# Side-chain swaps in a minibinder against a DUF1643 protein

The target was a DUF1643 domain-containing protein from Bacillales.

Target sequence: MKIVSENIKSTAVFSEDQNHEYRYLLTREWDSNKKKATVIMLNPSKATHLKFDTTIMNVHNFIIDYENESYGSYSIVNLFAYRSTDPKLLVNRRQNFEMENDKFLKDAFDNSDIIIIAWGRDFSKVNAITRREINARISNVLEILRAYQNKIYIFWDGKEELINIMPRHPVFLKSYWKLIEYNI

Starting binder sequence: KKFKEFDDLSDSEKEELFDFIVEEVGANYVLNWFDDKSSVSDVTKEEKLELLEFWFSEIKFDFEDYLAQ

In silico complex, binder last:
């Protein structure tokens, strides 16, 4: 019996400041010959290239097993690059840092076999100004995504009714969930 | 039982939903939400309501299925 060693490459792109307040991209790759997935969420939280949070751990474990292990990497991008666990704090984001985000979105979308929209479905609990800005950003990113319609998916628990279904956030994602096509 | 909105839950249903979320995501996730807690038992009723109201739209259908069992 032979013994083998296997590797994973983990990369994150941050703003150039002491606290890395903006994360534009988080990528993990273990097989460059397999399919590539991009997941787009609302905004980053605590996860880095070195550290998981619950959301990223759920996505990581889901992608690794999906479709008979046919995926070899994932990239995490976001509507906003500003890092915060609480989306109410999005009011603190600065436009000069956020303006860099779209190039990372487009590069990730261009280089992926699938795009999973996972930014969540109910923003009624943030203040009205922030909610309006989130909805405007979603509209802008959906315009970018229209060029990629043939590879857009969302997470599905296998049970929720499909009519008018909206993208779920991965915080409660289970390894046995599915991806379904999502028409934007 | 189906819920239209968070306020449809009784106080006992809200406590049950909190316990359900802890089972689903683990205590560490819940504690990280608040930054200043060392145990789930230290989370106050008002703090629980904040977390529940925030995540309700993402867990609603799972909770309804759980209650129907």
């Amino acid at each position: 019996m032979k013994i083998v060693s296997e590797n994973i490459k983990s990369t994150a792109v941050f703003s150039e400041d002491q606290n890395h307040e903006y994360r534009y991209l988080l990528t993990r790759e273990w097989d460059s010959n397999k399919k590539k997935a991009t997941v787009i969420m609302l905004n980053p939280s605590k996860a880095t290239h070195l550290k998981f949070d619950t959301t990223i751990m759920n996505v990581h474990n889901f992608i690794i097993d999906y479709e008979n292990e046919s995926y070899g990497s994932y990239s995490i991008v976001n509507l906003f690059a500003y890092r915060s666990t609480d989306p109410k704090l999005l009011v603190n984001r600065r436009q000069n840092f956020e303006m860099e985000n779209d190039k990372f979105l487009k590069d990730a979308f261009d280089n992926s076999d699938i795009i999973i929209i996972a930014w969540g479905r109910d923003f009624s609990k943030v203040n009205a100004i922030t909610r309006r800005e989130i909805n405007a950003r979603i509209s802008n990113v959906l315009e970018i995504l229209r060029a990629y319609q043939n590879k857009i998916y969302i997470f599905w628990d296998g049970k929720e009714e499909l009519i008018n279904i909206m993208p779920r956030h991965p915080v409660f994602l289970k390894s046995y969930w599915k991806l379904i096509e999502y028409n934007i | 039982k189906k819920f239209k909105e968070f306020d449809d839950l009784s106080d006992s249903e809200k406590e049950e939903l909190f316990d359900f979320i802890v089972e689903e995501v683990g205590a560490n996730y819940v504690l990280n939400w608040f930054d200043d807690k060392s145990s789930v038992s230290d989370v106050t009723k008002e703090e629980k309501l904040e977390l529940l109201e925030f995540w309700f739209s993402e867990i609603k259908f799972d909770f309804e299925d759980y209650l129907a069992q």

Nothing was measured at the bench; every structure and every effect on binding was a computed prediction.

(1) For this binder, Glu58→Asp was predicted to help binding. On helix 3, the shorter acid kept the backbone hydrogen bonds with target Arg121, Arg168 and His169, though it no longer packed against the last two. Binder Phe54 also gained contact with target Val126, so the shorter side chain may have let the helix settle better. Asp58 was carried forward.

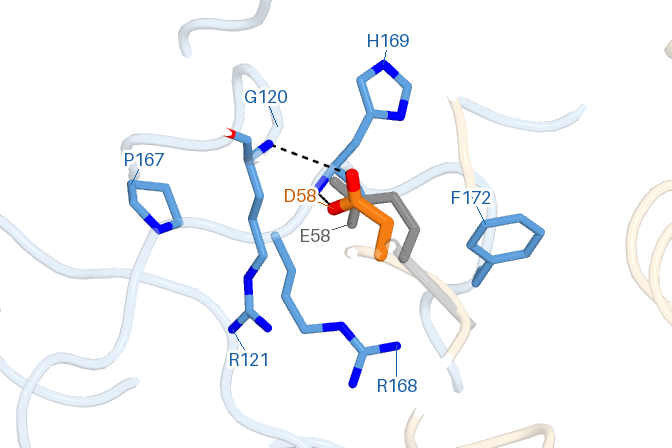
Glu58→Asp near target Arg121, Arg168, His169 and Phe172, with the old side chain gray, the new one orange and target residues blue. The close-ups each come from a single predicted structure, whose polar contacts are dashed; the text goes by what most predictions agree on, which may be fewer bonds.

(2) Compared with the running best, the binder carrying Ile21→Glu and Glu53→Asp showed a large loss of predicted affinity. Binder Ile21, on helix 1, had rested against target Phe172, and Glu53, on helix 3, against target Lys125. The variant could not be placed reliably. Putting a charge against an aromatic face was a plausible cost, but neither swap was tested alone.

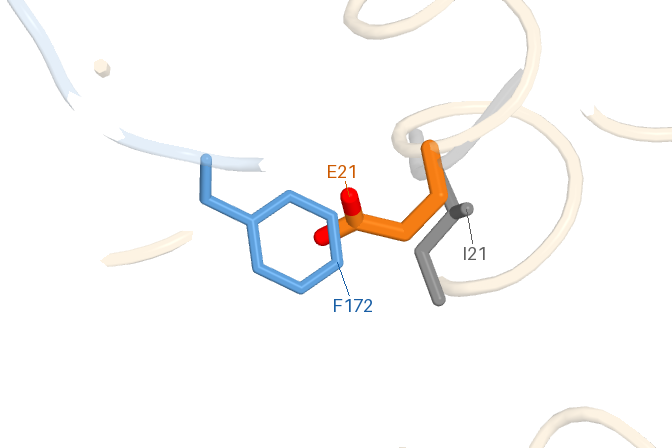
Ile21→Glu beside target Phe172, with the variant laid onto the earlier design's pose.

(3) With Trp55→Phe and Asp58→Glu on the binder, predicted affinity decreased relative to the running best. Binder Trp55, on helix 3, had covered target His169, Val171 and Phe172, but the new contacts were uncertain. A smaller ring may have covered less, although undoing the first variant's swap could also have explained the loss.

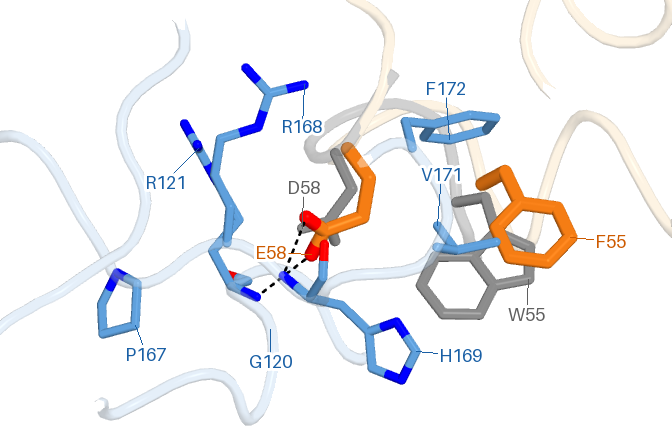
Trp55→Phe and Asp58→Glu near target Arg121, Arg168, His169, Val171 and Phe172.

(4) Once Trp33→Phe and Ile59→Val were introduced, the design became a much weaker binder in the model. Binder Trp33, on helix 2, had lain across target Thr85, Asp86 and Pro87, while Ile59, on helix 3, met target Phe172. No dependable arrangement emerged, perhaps because the swaps trimmed nonpolar surface from two patches at once.

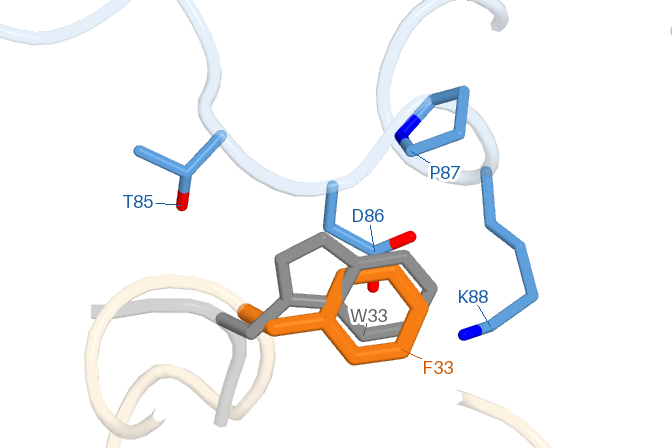
Trp33→Phe beside target Thr85, Asp86, Pro87 and Lys88.

(5) Glu24→Asn together with Asp58→Glu was predicted to hinder binding. Binder Glu24, on helix 1, had formed a salt bridge with target Lys174, which a neutral amide cannot reproduce. The variant's position on the target was unclear, and with the less favored glutamate back at binder position 58, the bridge's own value remained unknown.

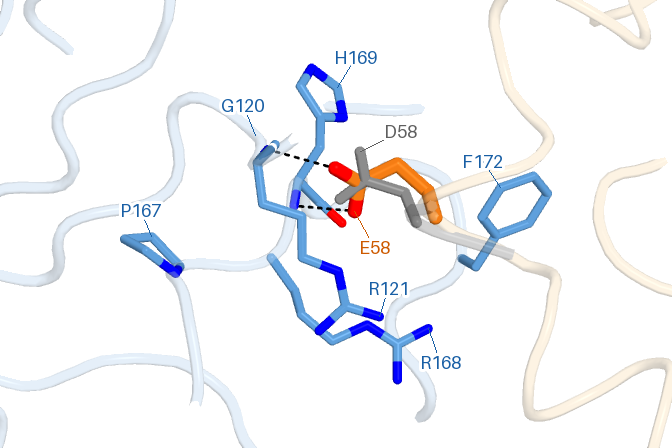
Asp58→Glu near target Arg121, Arg168, His169 and Phe172.

(6) Against the running best, the binder carrying Phe54→Tyr showed a gain in predicted affinity. Both rings reached from helix 3 to target Pro87, Phe123 and Val126, so the contacts did not explain the gain. Tyrosine kept an aromatic face for the proline, and its hydroxyl may have suited a partly exposed site. Tyr54 was kept.

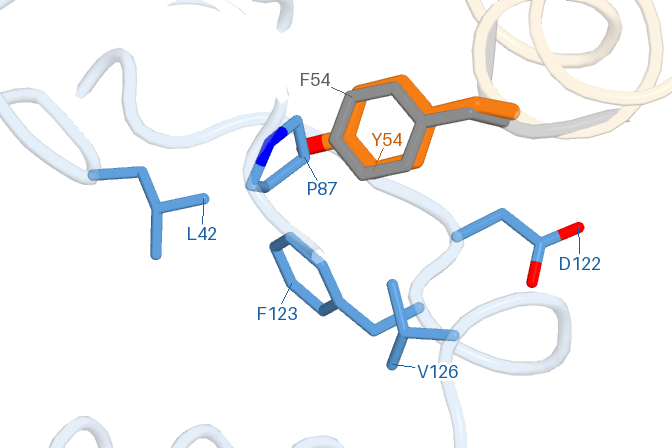
Phe54→Tyr among target Leu42, Pro87, Phe123 and Val126.

(7) The next variant combined Ser57→Asp and Phe61→Ser; computed affinity increased relative to the running best. On helix 3, binder Ser57 had only grazed target Arg121 and Asp122, whereas Asp57 formed a salt bridge with that arginine. Binder Phe61 had leaned on target Glu160, while Ser61 just brushed target Lys159. Among other shifts, binder Asp62 switched its salt bridge from target Arg168 to Lys159. Polar groups may have suited this charged surface better, though neither swap could be credited separately. Both were carried forward.

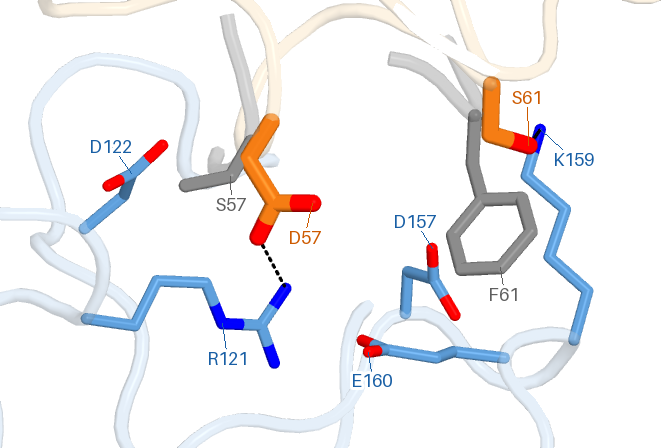
Ser57→Asp and Phe61→Ser near target Arg121, Asp122, Lys159 and Glu160.

(8) Once Ile59→Val was introduced alone, the design became a weaker binder by prediction. Valine still touched target Phe172, but with one carbon fewer it probably covered the ring less fully. This suggested that the same swap had contributed to the loss in variant 4.

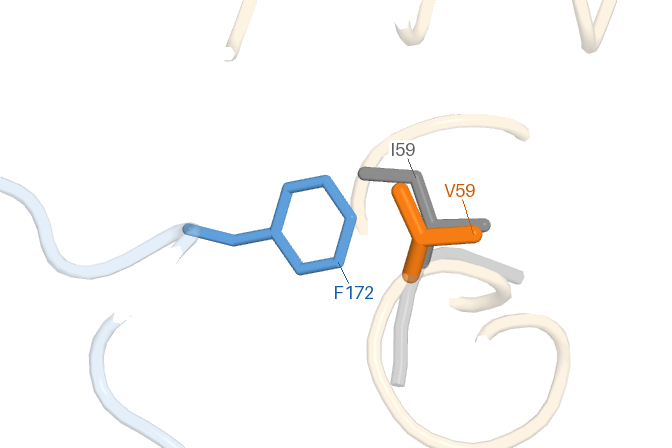
Ile59→Val beside target Phe172.

(9) For this binder, Phe6→Leu with Tyr66→Lys was predicted to help binding. Neither position, one in a loop and the other on helix 3, held a lasting target contact before or after. Binder Asp57 even lost its bridge to target Arg121 and sat near the like-charged target Asp122. The contacts left the gain unexplained, and both swaps were kept.

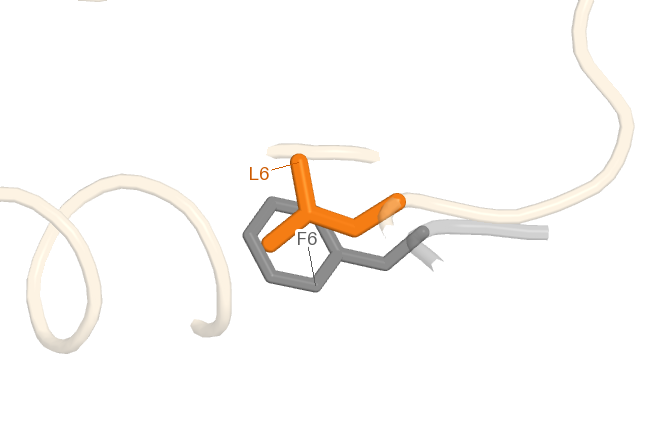
Phe6→Leu, with no target residue close enough to be drawn.

(10) In comparison to the running best, the binder carrying Asp58→Arg showed a steep loss of modelled affinity. By then, binder Asp58 had a salt bridge with target Arg121, a backbone hydrogen bond with target Arg168 and contact with target Phe172. The variant found no reliable placement. Arginine probably brought both repulsion and excess length, consistent with aspartate's earlier advantage over glutamate.

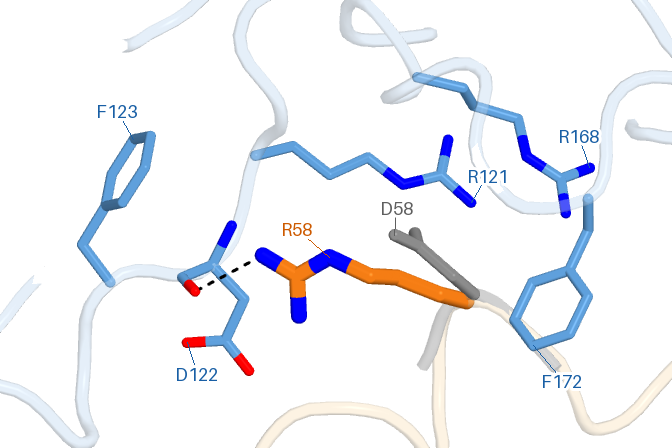
Asp58→Arg near target Arg121, Arg168 and Phe172.

(11) With Tyr54→Glu on the binder, predicted affinity fell far below the running best. The ring's contact with target Pro87 disappeared, and the glutamate only skimmed target Lys125. Binder Val25 also lost its backbone hydrogen bond to target Thr54, and binder Tyr29 and Asn32 came away from target Thr85. Since phenylalanine and tyrosine had both served here, the site appeared to need a ring.

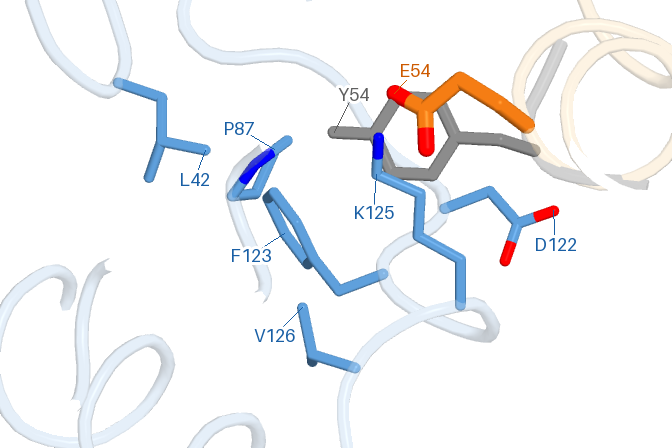
Tyr54→Glu among target Pro87, Phe123, Lys125 and Val126.

(12) After Glu5→Asp, the design was predicted to bind neither appreciably tighter nor weaker. This binder loop position kept its charge and had no persistent target contact in either form. Binder Asp57 regained its bridge to target Arg121 without evident benefit, and the swap was not kept.

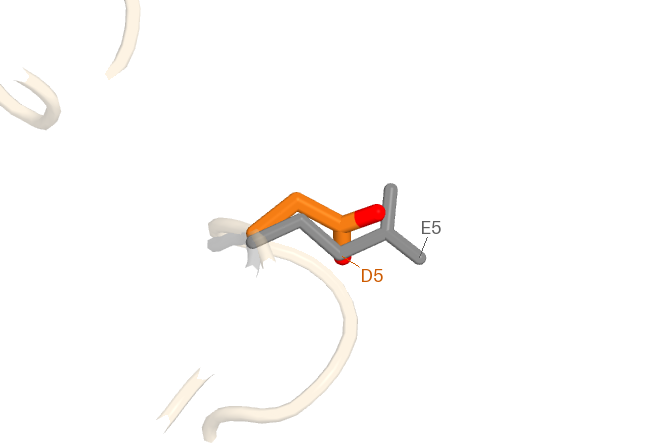
Glu5→Asp, with no target residue near enough to be shown.

(13) Trp33→Tyr with Trp55→Phe was predicted to hinder binding severely. Binder Tyr33 made only glancing contact with the target loop around Thr85 and Asp86, where tryptophan had packed. Binder Phe55 kept target Val171 and Phe172 but lost His169. Single rings apparently could not span what the fused rings had covered, though each swap's share of the loss was unknown.

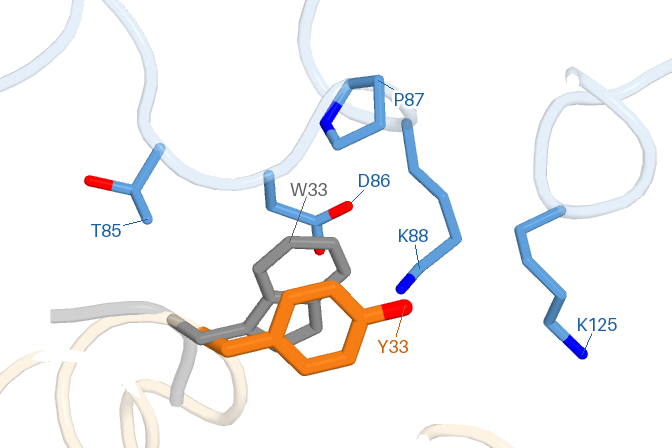
Trp33→Tyr beside target Thr85, Asp86, Pro87 and Lys88.

(14) Compared with the running best, the binder carrying Asn32→Asp and Asp35→Ser showed a gain in computed affinity. On helix 2, binder Asp32 lay against target Lys46 and Thr85 just as asparagine had, while binder loop position 35 had no stable partner before or after. Moving a negative charge toward the lysine may have helped, but no new salt bridge appeared to confirm this. Both swaps were carried forward.

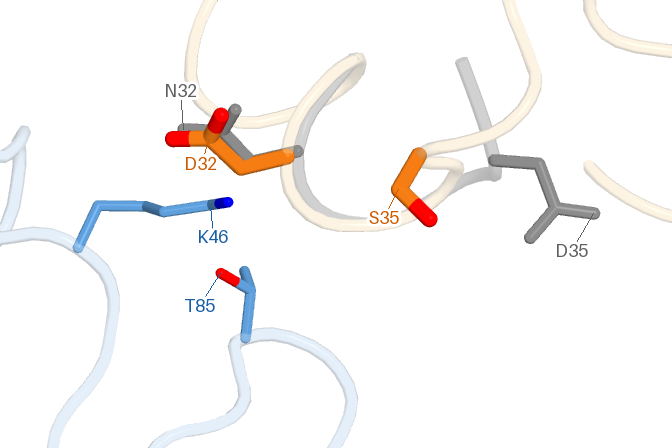
Asn32→Asp and Asp35→Ser with target Lys46 and Thr85.

(15) The next variant carried Glu50→Arg; predicted affinity roughly matched the running best. On helix 3, binder Glu50 had bridged to target Lys88 while sitting near the like-charged target Asp86. Arginine paired with that aspartate instead. The target loop offered a partner for either charge, which probably made the exchange even. Glu50 stayed.

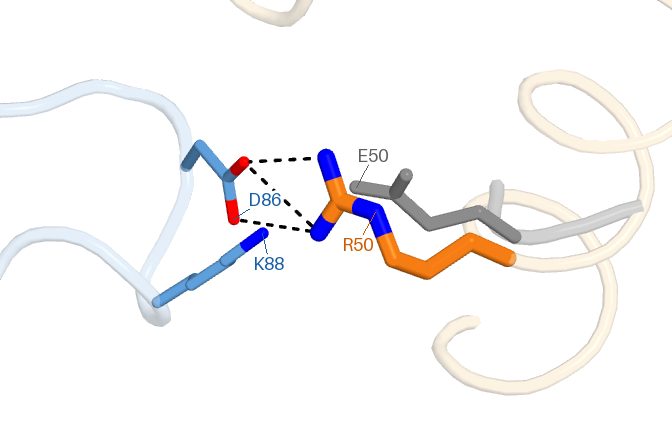
Glu50→Arg near target Asp86 and Lys88.

(16) Once Val25→Trp and Glu53→Arg were introduced, the design was expected to be a much weaker binder. On helix 1, binder Trp25 kept valine's contacts with target Thr54, Val171 and Phe172, but neighboring Glu24 lost touch with that phenylalanine. Binder Arg53 scarcely met target Lys125, and binder Ser61 lost a hydrogen bond to target Lys159. Crowding by the tryptophan, repulsion between arginine and lysine, or both could have been responsible.

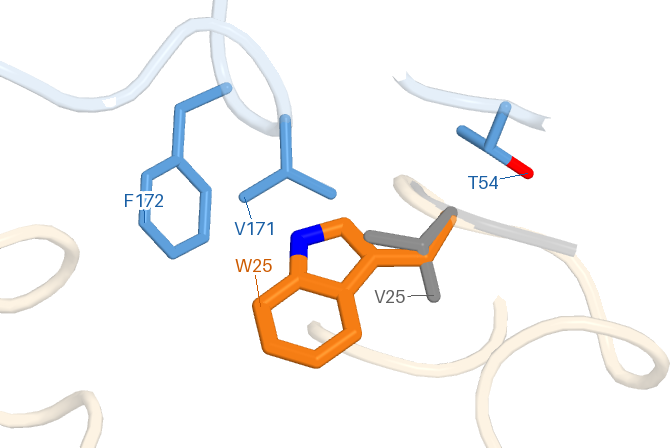
Val25→Trp beside target Thr54, Val171 and Phe172.

(17) For this binder, Tyr29→Trp with Trp55→Ser was predicted to hinder binding greatly. On helix 2, binder Trp29 kept target Thr54 and Val171 but lost Thr85. Binder Ser55 retained only target Phe172, giving up His169 and Val171. A new salt bridge from binder Asp32 to target Lys46 did not compensate. Lost nonpolar coverage was a likely cause, although binder Trp55 was never replaced alone.

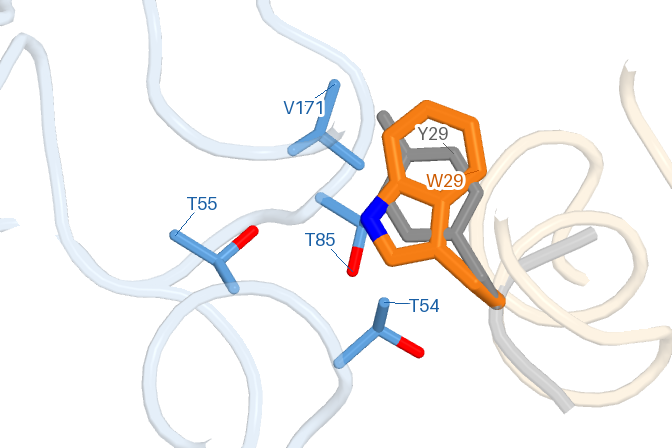
Tyr29→Trp near target Thr54, Thr55, Thr85 and Val171.

(18) Against the running best, the binder carrying Ser61→Tyr showed a loss of predicted affinity. Serine's hydrogen bond to target Lys159 disappeared, and tyrosine found no lasting contact in its place. Together with variant 7, this suggested that a small polar side chain suited the position better than a ring. Ser61 stayed.

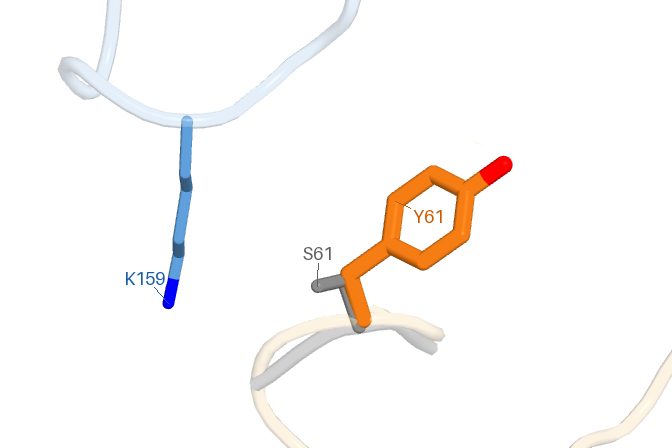
Ser61→Tyr beside target Lys159.

The best design overall was variant 14, which had a confidently modelled interface and was predicted to bind far better than the start. It carried Phe6→Leu, Asn32→Asp, Asp35→Ser, Phe54→Tyr, Ser57→Asp, Glu58→Asp, Phe61→Ser and Tyr66→Lys.

Final binder sequence: KKFKELDDLSDSEKEELFDFIVEEVGANYVLDWFSDKSSVSDVTKEEKLELLEYWFDDIKSDFEDKLAQ

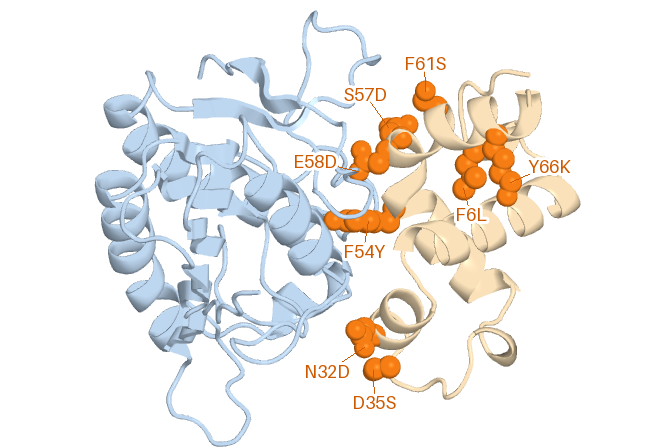
The whole final complex, with the target pale blue, the binder pale orange and side chains that differ from the start as orange spheres.

The predictions favored a closely fitted nonpolar cover for the target's Val171 and Phe172 patch, supplied by binder Ile21, Val25, Tyr29, Trp55 and Ile59. They also favored broad aromatic side chains, binder Trp33 and Tyr54, around target Pro87. Single swaps supported tyrosine at 54 and isoleucine at 59, while the case for the others rested on contacts and paired swaps.

Around these patches, the predictions favored acidic and small polar groups facing the target's basic residues. The clearest were a short acid at binder position 58, beside target Arg121 and Arg168, and serine at binder position 61, which joined binder Asp62 and Asp65 at target Lys159. Binder position 50 tolerated either charge. The changes to avoid were shrinking the nonpolar cover, replacing its side chains with charged ones, lengthening the acid or reversing the charge at binder position 58, and placing a bulky ring at binder position 61.